A nanobody against the Cas2 endoribonuclease

The target is the CRISPR-associated endoribonuclease Cas2 from Gammaproteobacteria, and the binder is a 125-residue nanobody, numbered sequentially rather than by an antibody scheme. All structures and changes in binding described here are predictions, not measurements.

Target sequence: MSQYIICYDISCAKRLRKAAKILQGVAIRVQKSVYLLVASERELKKCWQQLVSIVSDSEDLLTCYCVPAHSPLQMFGANVLQEGLFWSGLVEPIKANNMA

Starting nanobody: QVQLQESGGGLVQPGGSLRLSCAASGLIFDISRVGWFRQAPGKEREFVAMISYNGRRTDYADSVKGRFTISRDNGKNTVYLQMDSLKPEDTAVYYCAAAMVVTRRARRPNAYDSWGQGTQVTVSS

Predicted starting complex, target first:
């Protein structure tokens, strides 16, 4: 299991809804058009192939980053992620001074 | 991140051929787009060729079309650049690059987030 950040900039509303529907089934929305996928490499490949089949090479941007296990995470505005679920070990409220 | 290593560069006469290899580790390589770029002294890094993760789409700079062929063997985690009919103006350091990105501009260096260290190709009489 690895952690991936998938983000996109899709200009067509129809393609945008299709991409969101795919990701909502397998990933956790971190913020608008940004998803955290915790998956095997096989599951990533399947998800990626579905997304690539939807996006437009000429109009859209689709990107995936692998997040190493020890990568520091800082976030501000923790209220933005209040969707009635806690997210153990991945996202925590952070005061502005430090998190190393 | 994917570590990339180019090989196969060298000195060759005009009209000759070389085959460059770009080897990488990890599963992410075979779901990544790979591009070849080159940089001559005093010039900016320029696009040479690109191949999609599954090999079904390729793109070539006009200056190399018909002479260079990009291919990949995902079983060996390797992308190749076959360079035929080499000219002195092909002299450069050749870099392979990779990214999990779908974009309108696959020819720009900033569309790639992993880069090899480069291999020298010299075409000289």
């Amino acid at each position: 299991m690895s952690q991936y950040i998938i983000c996109y900039d899709i200009s067509c509303a129809k393609r945008l809804r299709k991409a969101a529907k795919i990701l909502q089934g397998v990933a956790i929305r971190v913020q608008k058009s940004v998803y955290l996928l915790v998956a095997s490499e096989r599951e990533l490949k399947k998800c990626w192939q579905q997304l690539v089949s939807i996006v437009s090479d000429s109009e859209d941007l689709l990107t995936c980053y692998c997040v190493p296990a020890h990568s520091p995470l800082q976030m501000f505005g923790a209220n933005v992620l209040q969707e009635g679920l806690f997210w153990s070990g991945l996202v925590e409220p952070i005061k502005a001074n430090n998190m190393a | 991140q994917v570590q990339l290593q180019e090989s196969g560069g060298g000195l060759v006469q005009p009209g000759g051929s070389l085959r460059l290899s770009c080897a990488a580790s990890g599963l992410i390589f075979d779901i990544s787009r790979v591009g070849w770029f080159r940089q001559a002294p005093g010039k900016e890094r320029e696009f040479v060729a690109m191949i999609s993760y599954n090999g079904r789409r390729t793109d070539y700079a006009d200056s190399v079309k018909g002479r260079f062929t990009i291919s990949r063997d995902n079983g060996k985690n390797t992308v190749y650049l076959q360079m035929d009919s080499l000219k002195p103006e092909d002299t450069a350091v050749y870099y392979c690059a990779a990214a999990m990105v779908v974009t309108r501009r696959a020819r720009r260096p900033n569309a790639y987030d992993s880069w090899g260290q480069g291999t020298q190709v010299t075409v000289s009489s």

The starting design sits across a helix, a loop and a strand of Cas2. In the binder's CDR1, Leu27 rests on the helix at Glu41, Asp30 forms a salt bridge with Lys45, and Ile31 lies against Leu44 and Lys45. Arg57 of CDR2 pairs with the target's loop residue Asp57. CDR3 runs along the strand and loop, where Met100, Val102 and Arg104 make backbone hydrogen bonds to the target's Cys64, Leu62 and Asp57, respectively. Swaps are always in the binder, and each mutant is built on and compared with the best design so far, the current lead.

1. Leu27Arg and Asp30Glu alter the CDR1 residues that meet the target's Glu41 and Lys45. The pair is computed to be strongly unfavorable, and no reliable binding pose emerges. Both new charges look complementary to the helix, but the longer side chains may not fit the available spacing. Either swap could be responsible.

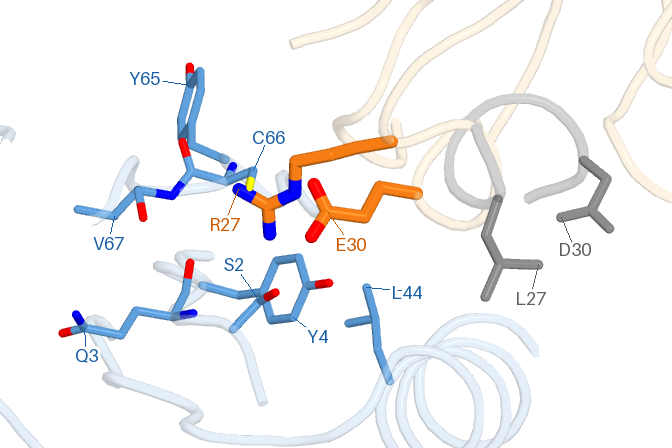
Leu27Arg and Asp30Glu, overlaid on the earlier pose near the target's Tyr4, Leu44 and Tyr65, with old side chains gray, new ones orange and target residues blue. Each close-up shows one of several predicted models, with close polar atoms joined by dashes; only those that persist from model to model count as bonds in the text.

2. Tyr53Ser replaces a CDR2 ring that grazes the target's Gln49, while Val101Thr changes a CDR3 residue in light contact with Trp48 and Leu61 through Thr63. Together they are predicted to boost binding, and this mutant becomes the current lead. Ser53 hydrogen-bonds to Trp48, and Thr101 settles against Thr63. Two glancing contacts become definite ones, which may explain the gain, though the credit cannot be divided.

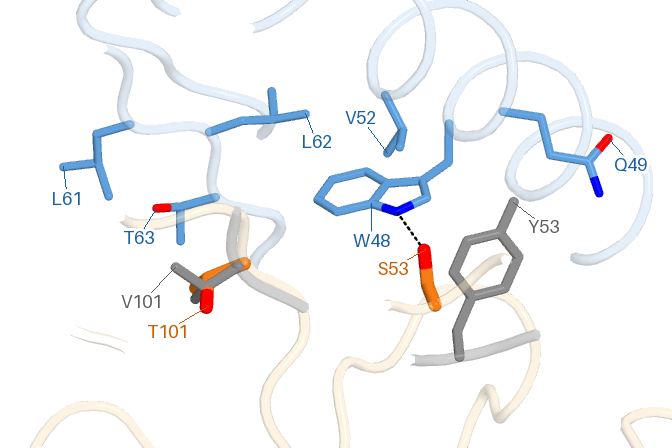
Val101Thr and Tyr53Ser beside the target's Trp48, Gln49, Leu62 and Thr63.

3. Ser53Asn changes the new partner of Trp48. With it comes Val102Pro, at a residue that packs against the target's Val55, Asp57 and Leu62 and shares a backbone hydrogen bond with Leu62. Predicted binding diminishes sharply, leaving no dependable pose. Proline lacks an amide hydrogen and restricts the backbone, so it could disrupt the strand pairing, although Asn53 may also contribute.

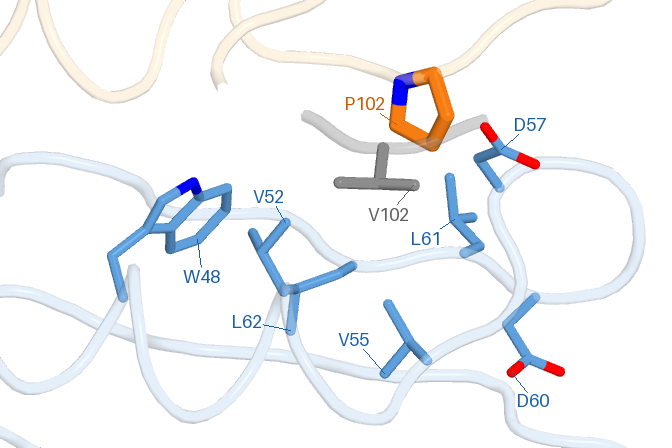
Val102Pro among the target's Val52, Val55, Asp57 and Leu62.

4. Asp30Ala removes the carboxylate paired with the target's Lys45, and Val102Gly removes the side chain lying on Val55, Asp57 and Leu62. The combination is computed to be highly unfavorable, and the binder cannot be placed with confidence. Glycine can still make backbone hydrogen bonds, but it offers little packing and loosens the loop. That loss, the missing salt bridge, or both could account for the result.

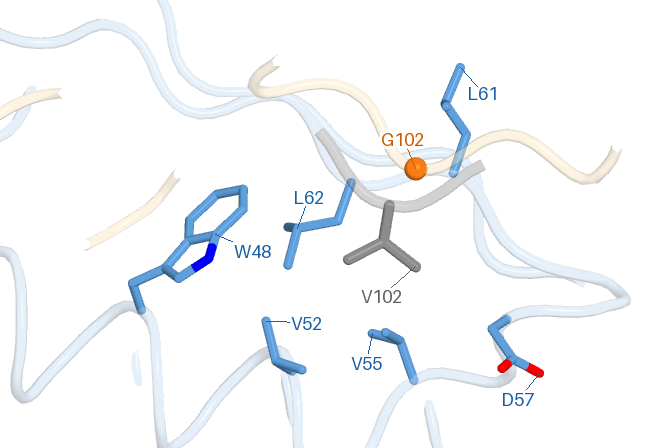
Val102Gly with the target's Val55, Asp57 and Leu62.

5. Val102Glu puts an acid at the same position, and Arg104Thr shortens a residue that leans on the target's Ser58 and bonds to Asp57 through its backbone. A large drop in binding is predicted, with no convincing pose. Glutamate would face nonpolar side chains and the like charge of Asp57, a plausible mismatch, but its effect is not separated from that of Thr104.

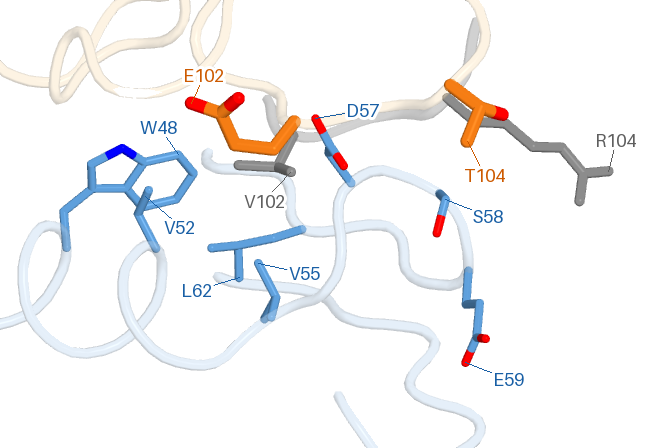
Val102Glu and Arg104Thr near the target's Val55, Asp57, Ser58 and Leu62.

6. Arg33Gln in CDR1 and Ala106Pro in CDR3 change residues that make no lasting contact with Cas2. The mutant is computed to be favorable and takes over as the current lead. Neither new residue engages the target, yet contacts shift elsewhere. The backbone of Leu27 gains a hydrogen bond to Glu41, Thr101 gains bonds to Thr63 and the Leu62 backbone, and Arg104 loses its backbone bond to Asp57. The effect is presumably indirect, perhaps through proline stiffening CDR3 or glutamine changing how the loops sit together.

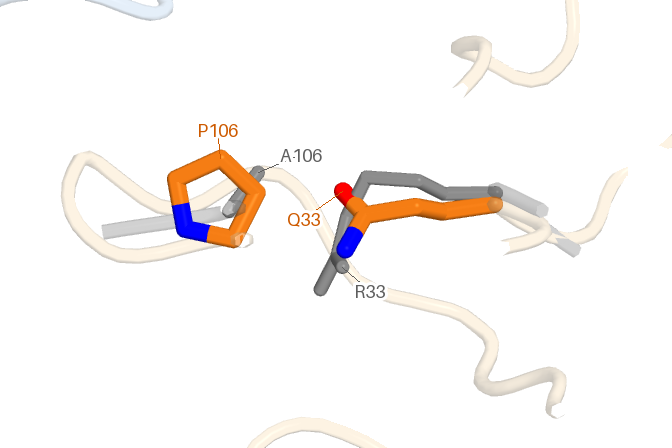
Arg33Gln and Ala106Pro, with no target residue near enough to be drawn.

7. Ile31Asp acts alone on a residue that now packs against the target's Leu44, Lys45 and Trp48, with its backbone hydrogen-bonded to Trp48. The swap is predicted to diminish binding severely, and no trustworthy pose remains. Although Lys45 offers an opposite charge, this patch probably rewards covering nonpolar surface, which a short, strongly hydrated carboxylate does poorly.

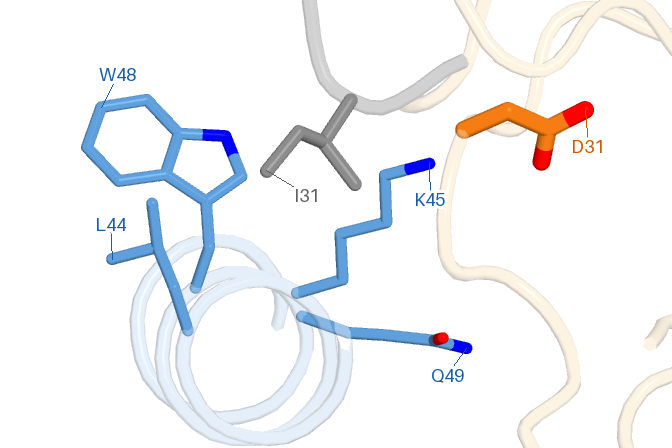
Ile31Asp facing the target's Leu44, Lys45, Trp48 and Gln49.

8. Thr101Ser takes a methyl group from the residue bonded to the target's Leu62 and Thr63, while Arg104Gly strips the side chain resting on Ser58. The computed effect is very unfavorable. Ser101 still touches Thr63 but makes neither hydrogen bond, and Gly104 only brushes Asp57, Ser58 and Asp60. The bond from Leu27 to Glu41 and the packing of Met100 on Trp48 also disappear. Smaller, more flexible residues may leave CDR3 less firmly seated.

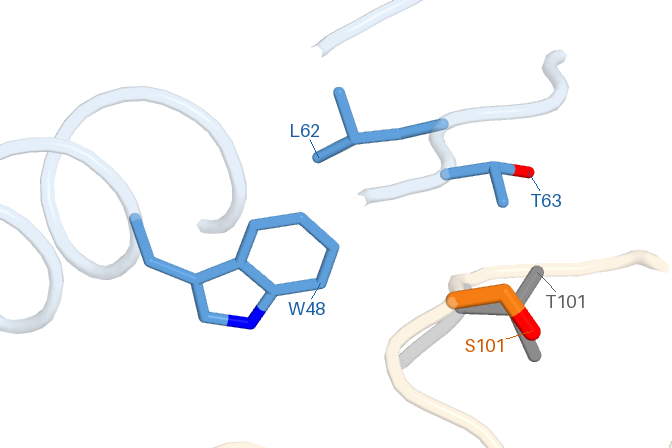
Thr101Ser by the target's Trp48, Leu62 and Thr63, with the earlier binder superimposed on the new pose.

9. Ile31Phe offers an aromatic ring where isoleucine meets the target's Leu44, Lys45 and Trp48. Binding is predicted to diminish. Phe31 keeps the contacts with Lys45 and Trp48, including the backbone bond, but no longer packs on Leu44, and Leu27 loses its hydrogen bond to Glu41. Nonpolar character alone seems insufficient, since the flat ring apparently fits less well than a branched chain.

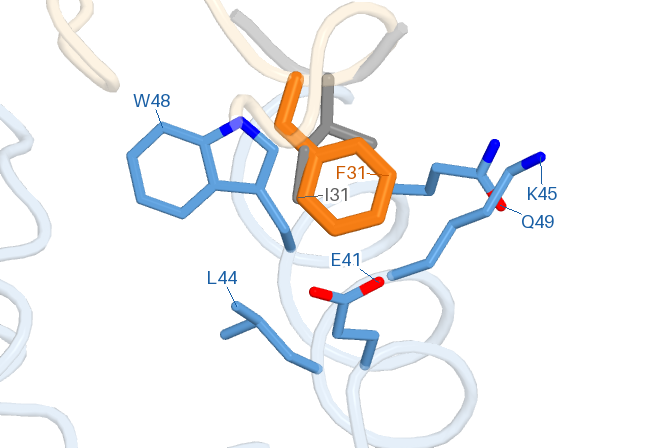
Ile31Phe alongside the target's Glu41, Leu44, Lys45 and Trp48.

10. Thr101Ile replaces the threonine that packs on the target's Thr63 and hydrogen-bonds to both Thr63 and the Leu62 backbone. This single swap is predicted to boost binding, so it is carried forward in the current lead. Ile101 gives up both hydrogen bonds but packs against Leu61 as well as Thr63. Isoleucine preserves the beta-branching that suits an extended backbone, and its added nonpolar contact likely outweighs bonds that water could also supply.

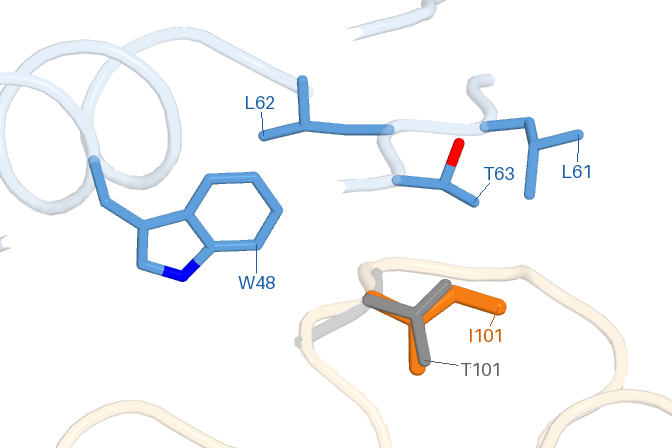
Thr101Ile next to the target's Leu61, Leu62 and Thr63.

11. Ile31Trp brings the largest side chain to the position facing the target's Leu44, Lys45 and Trp48. It is computed to be deeply unfavorable, with no well-defined pose. Taken with the milder predicted loss for phenylalanine, this suggests that there is little room for rings against the helix.

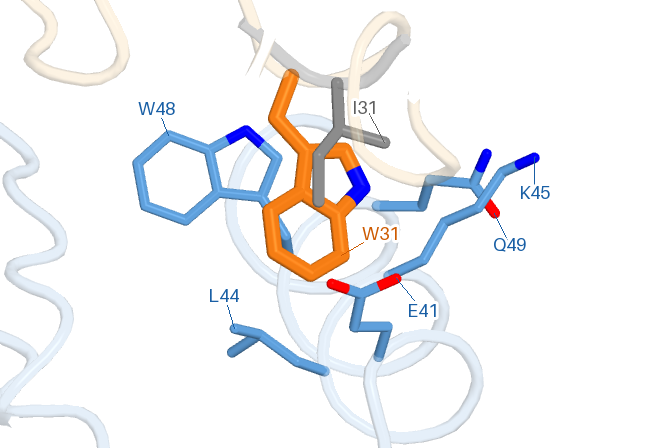
Ile31Trp with the target's Leu44, Lys45, Trp48 and Gln49.

12. Arg57Lys changes the binder's salt-bridge partner for the target's Asp57. Met100Tyr changes a residue that packs against Leu44, Trp48 and Cys64 and pairs with the Cys64 backbone. The two are predicted to diminish binding greatly, and the pose becomes uncertain. A rigid tyrosine may crowd a space that flexible methionine fills, while lysine keeps the charge but lacks arginine's reach and forked hydrogen bonding.

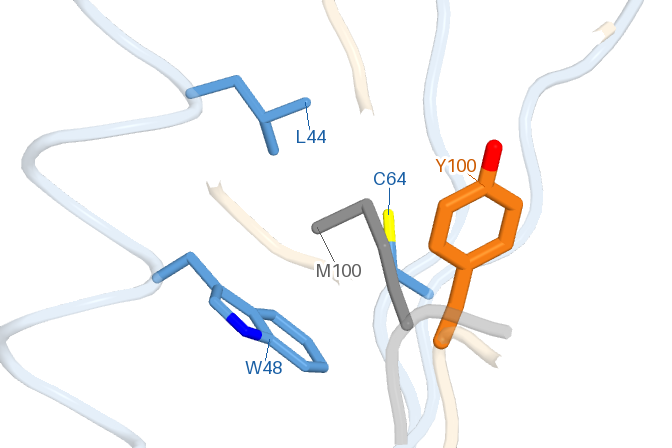
Met100Tyr amid the target's Leu44, Trp48 and Cys64.

13. Arg57Thr removes the charge that pairs with the target's Asp57, and Thr103Ala trims a residue that skims Asp57, Asp60 and Leu61. The computed change is heavily unfavorable. Thr57 only grazes the aspartate, whereas Ala103 keeps the same faint contacts as before. Ile31 also slips off Leu44, and Ile101 off Thr63. The lost salt bridge is the likelier cause, though it is not tested alone.

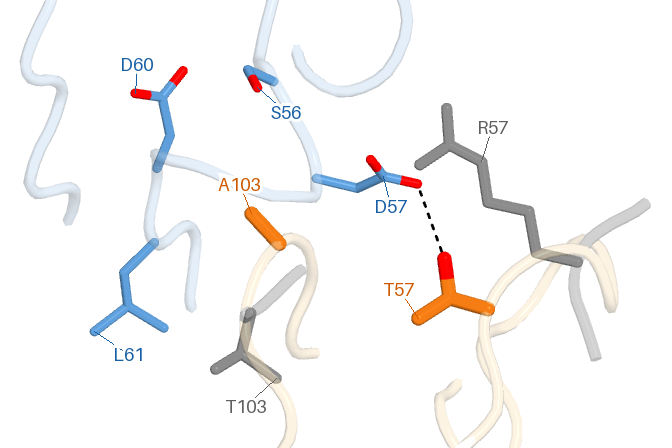
Thr103Ala and Arg57Thr near the target's Ser56, Asp57, Asp60 and Leu61.

14. Ile31Lys introduces a positive charge opposite the target's Leu44, Lys45 and Trp48, and Ile101Val shortens the side chain on Leu61 and Thr63. Predicted binding falls steeply, and no credible pose is found. The starting design has a pose with valine at 101, so suspicion falls more on Lys31, which would bring a charge onto nonpolar surface beside another lysine.

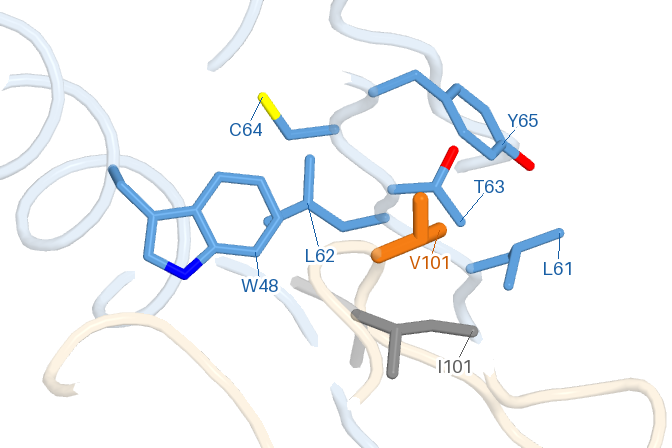
Ile101Val, overlaid on the earlier pose, with the target's Trp48, Leu61, Leu62 and Thr63.

15. Met100Thr and Ile101Val shrink neighboring CDR3 residues, the first touching the target's Leu44, Trp48 and Cys64, the second Leu61 and Thr63. This mutant is computed to be markedly unfavorable, without a reliable placement on Cas2. Threonine is probably too short and polar to span helix and strand as methionine does, and valine may thin the packing further.

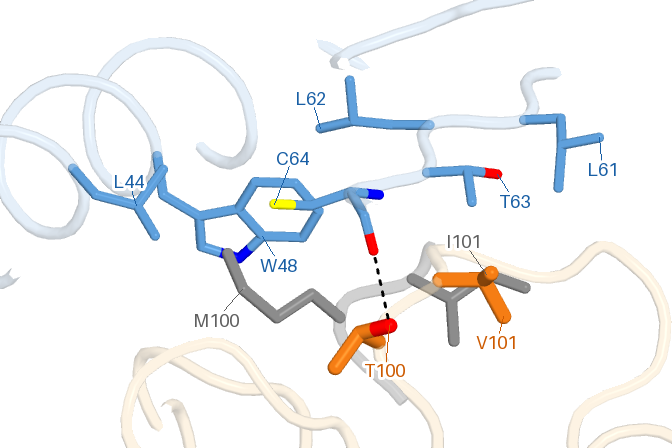
Met100Thr and Ile101Val facing the target's Leu44, Trp48, Leu61, Thr63 and Cys64.

16. Ile28Lys places a positive charge on a CDR1 residue that rests against the target's Glu41. The swap is predicted to diminish binding. Lys28 forms no salt bridge with the glutamate and lies on Tyr4 and Leu44 instead. Ile31 trades its Leu44 contact for one with Gln49, and Leu27 loses its bond to Glu41. The lysine appears to nudge CDR1 out of its earlier fit.

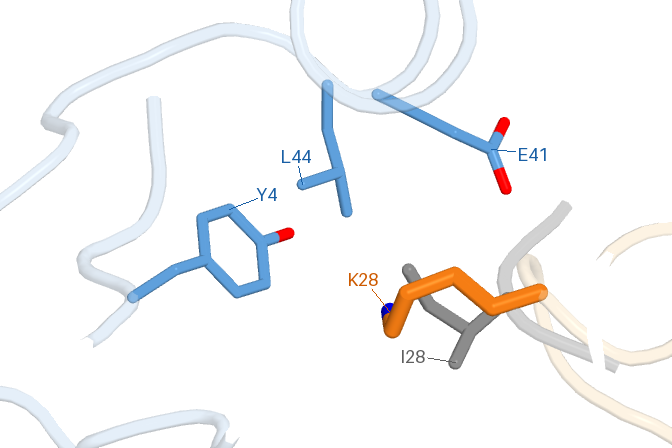
Ile28Lys with the target's Tyr4, Glu41 and Leu44.

17. Ile101Thr returns a hydroxyl to the position packed on the target's Leu61 and Thr63, and Asp113Thr changes a CDR3 residue in faint contact with Cys64 and Tyr65. The pair is computed to be unfavorable. Thr101 recovers its two hydrogen bonds and Thr113 packs on Tyr65, but Ile101's contact with Leu61 is gone and Ile31 leaves Leu44. This agrees with the earlier preference for isoleucine at 101, while the effect of Thr113 itself remains unclear.

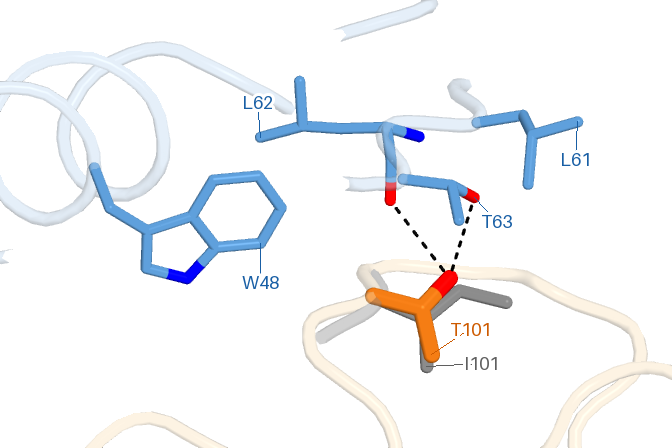
Ile101Thr beside the target's Trp48, Leu61, Leu62 and Thr63.

The best design overall is mutant 10, which differs from the start by Arg33Gln, Tyr53Ser, Val101Ile and Ala106Pro. It is predicted to bind far better than the starting design, and its interface is modelled with confidence.

Final nanobody: QVQLQESGGGLVQPGGSLRLSCAASGLIFDISQVGWFRQAPGKEREFVAMISSNGRRTDYADSVKGRFTISRDNGKNTVYLQMDSLKPEDTAVYYCAAAMIVTRRPRRPNAYDSWGQGTQVTVSS

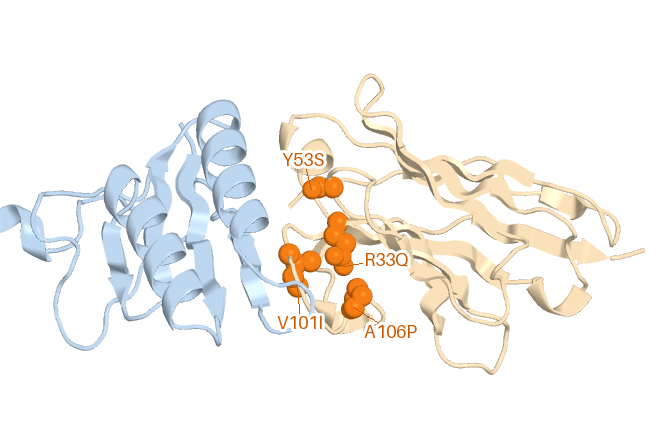
The whole final complex, with Cas2 pale blue, the nanobody pale orange and the side chains that differ from the start as orange spheres.

On this face of Cas2, the predictions favor closely fitted aliphatic side chains supported by backbone pairing. Along the helix, the binder's Leu27 and Ile28 rest on Glu41, and Ile31 covers Leu44, Lys45 and Trp48. In CDR3, flexible Met100 spans Leu44, Trp48 and Cys64, branched Ile101 covers Leu61 and Thr63, and compact Val102 sits among Val52, Val55, Asp57 and Leu62. Positions 100 and 102 also pair with the target's strand through their backbones. At the target's loop, Arg57 supplies the salt bridge to Asp57, and Arg104 leans on Ser58. Ser53, Gln33 and Pro106 are worth retaining, although each arrives with another swap.

The predictions argue against a charge or a ring at 31, lysine at 28, and trading nonpolar contact at 101 for hydrogen bonds. Less certainly, because the evidence comes from paired swaps, they discourage tyrosine or threonine at 100, proline, glycine or glutamate at 102, and replacing either interface arginine. A nearby opposite charge on Cas2 is not, by itself, a reason to put a charge on the binder.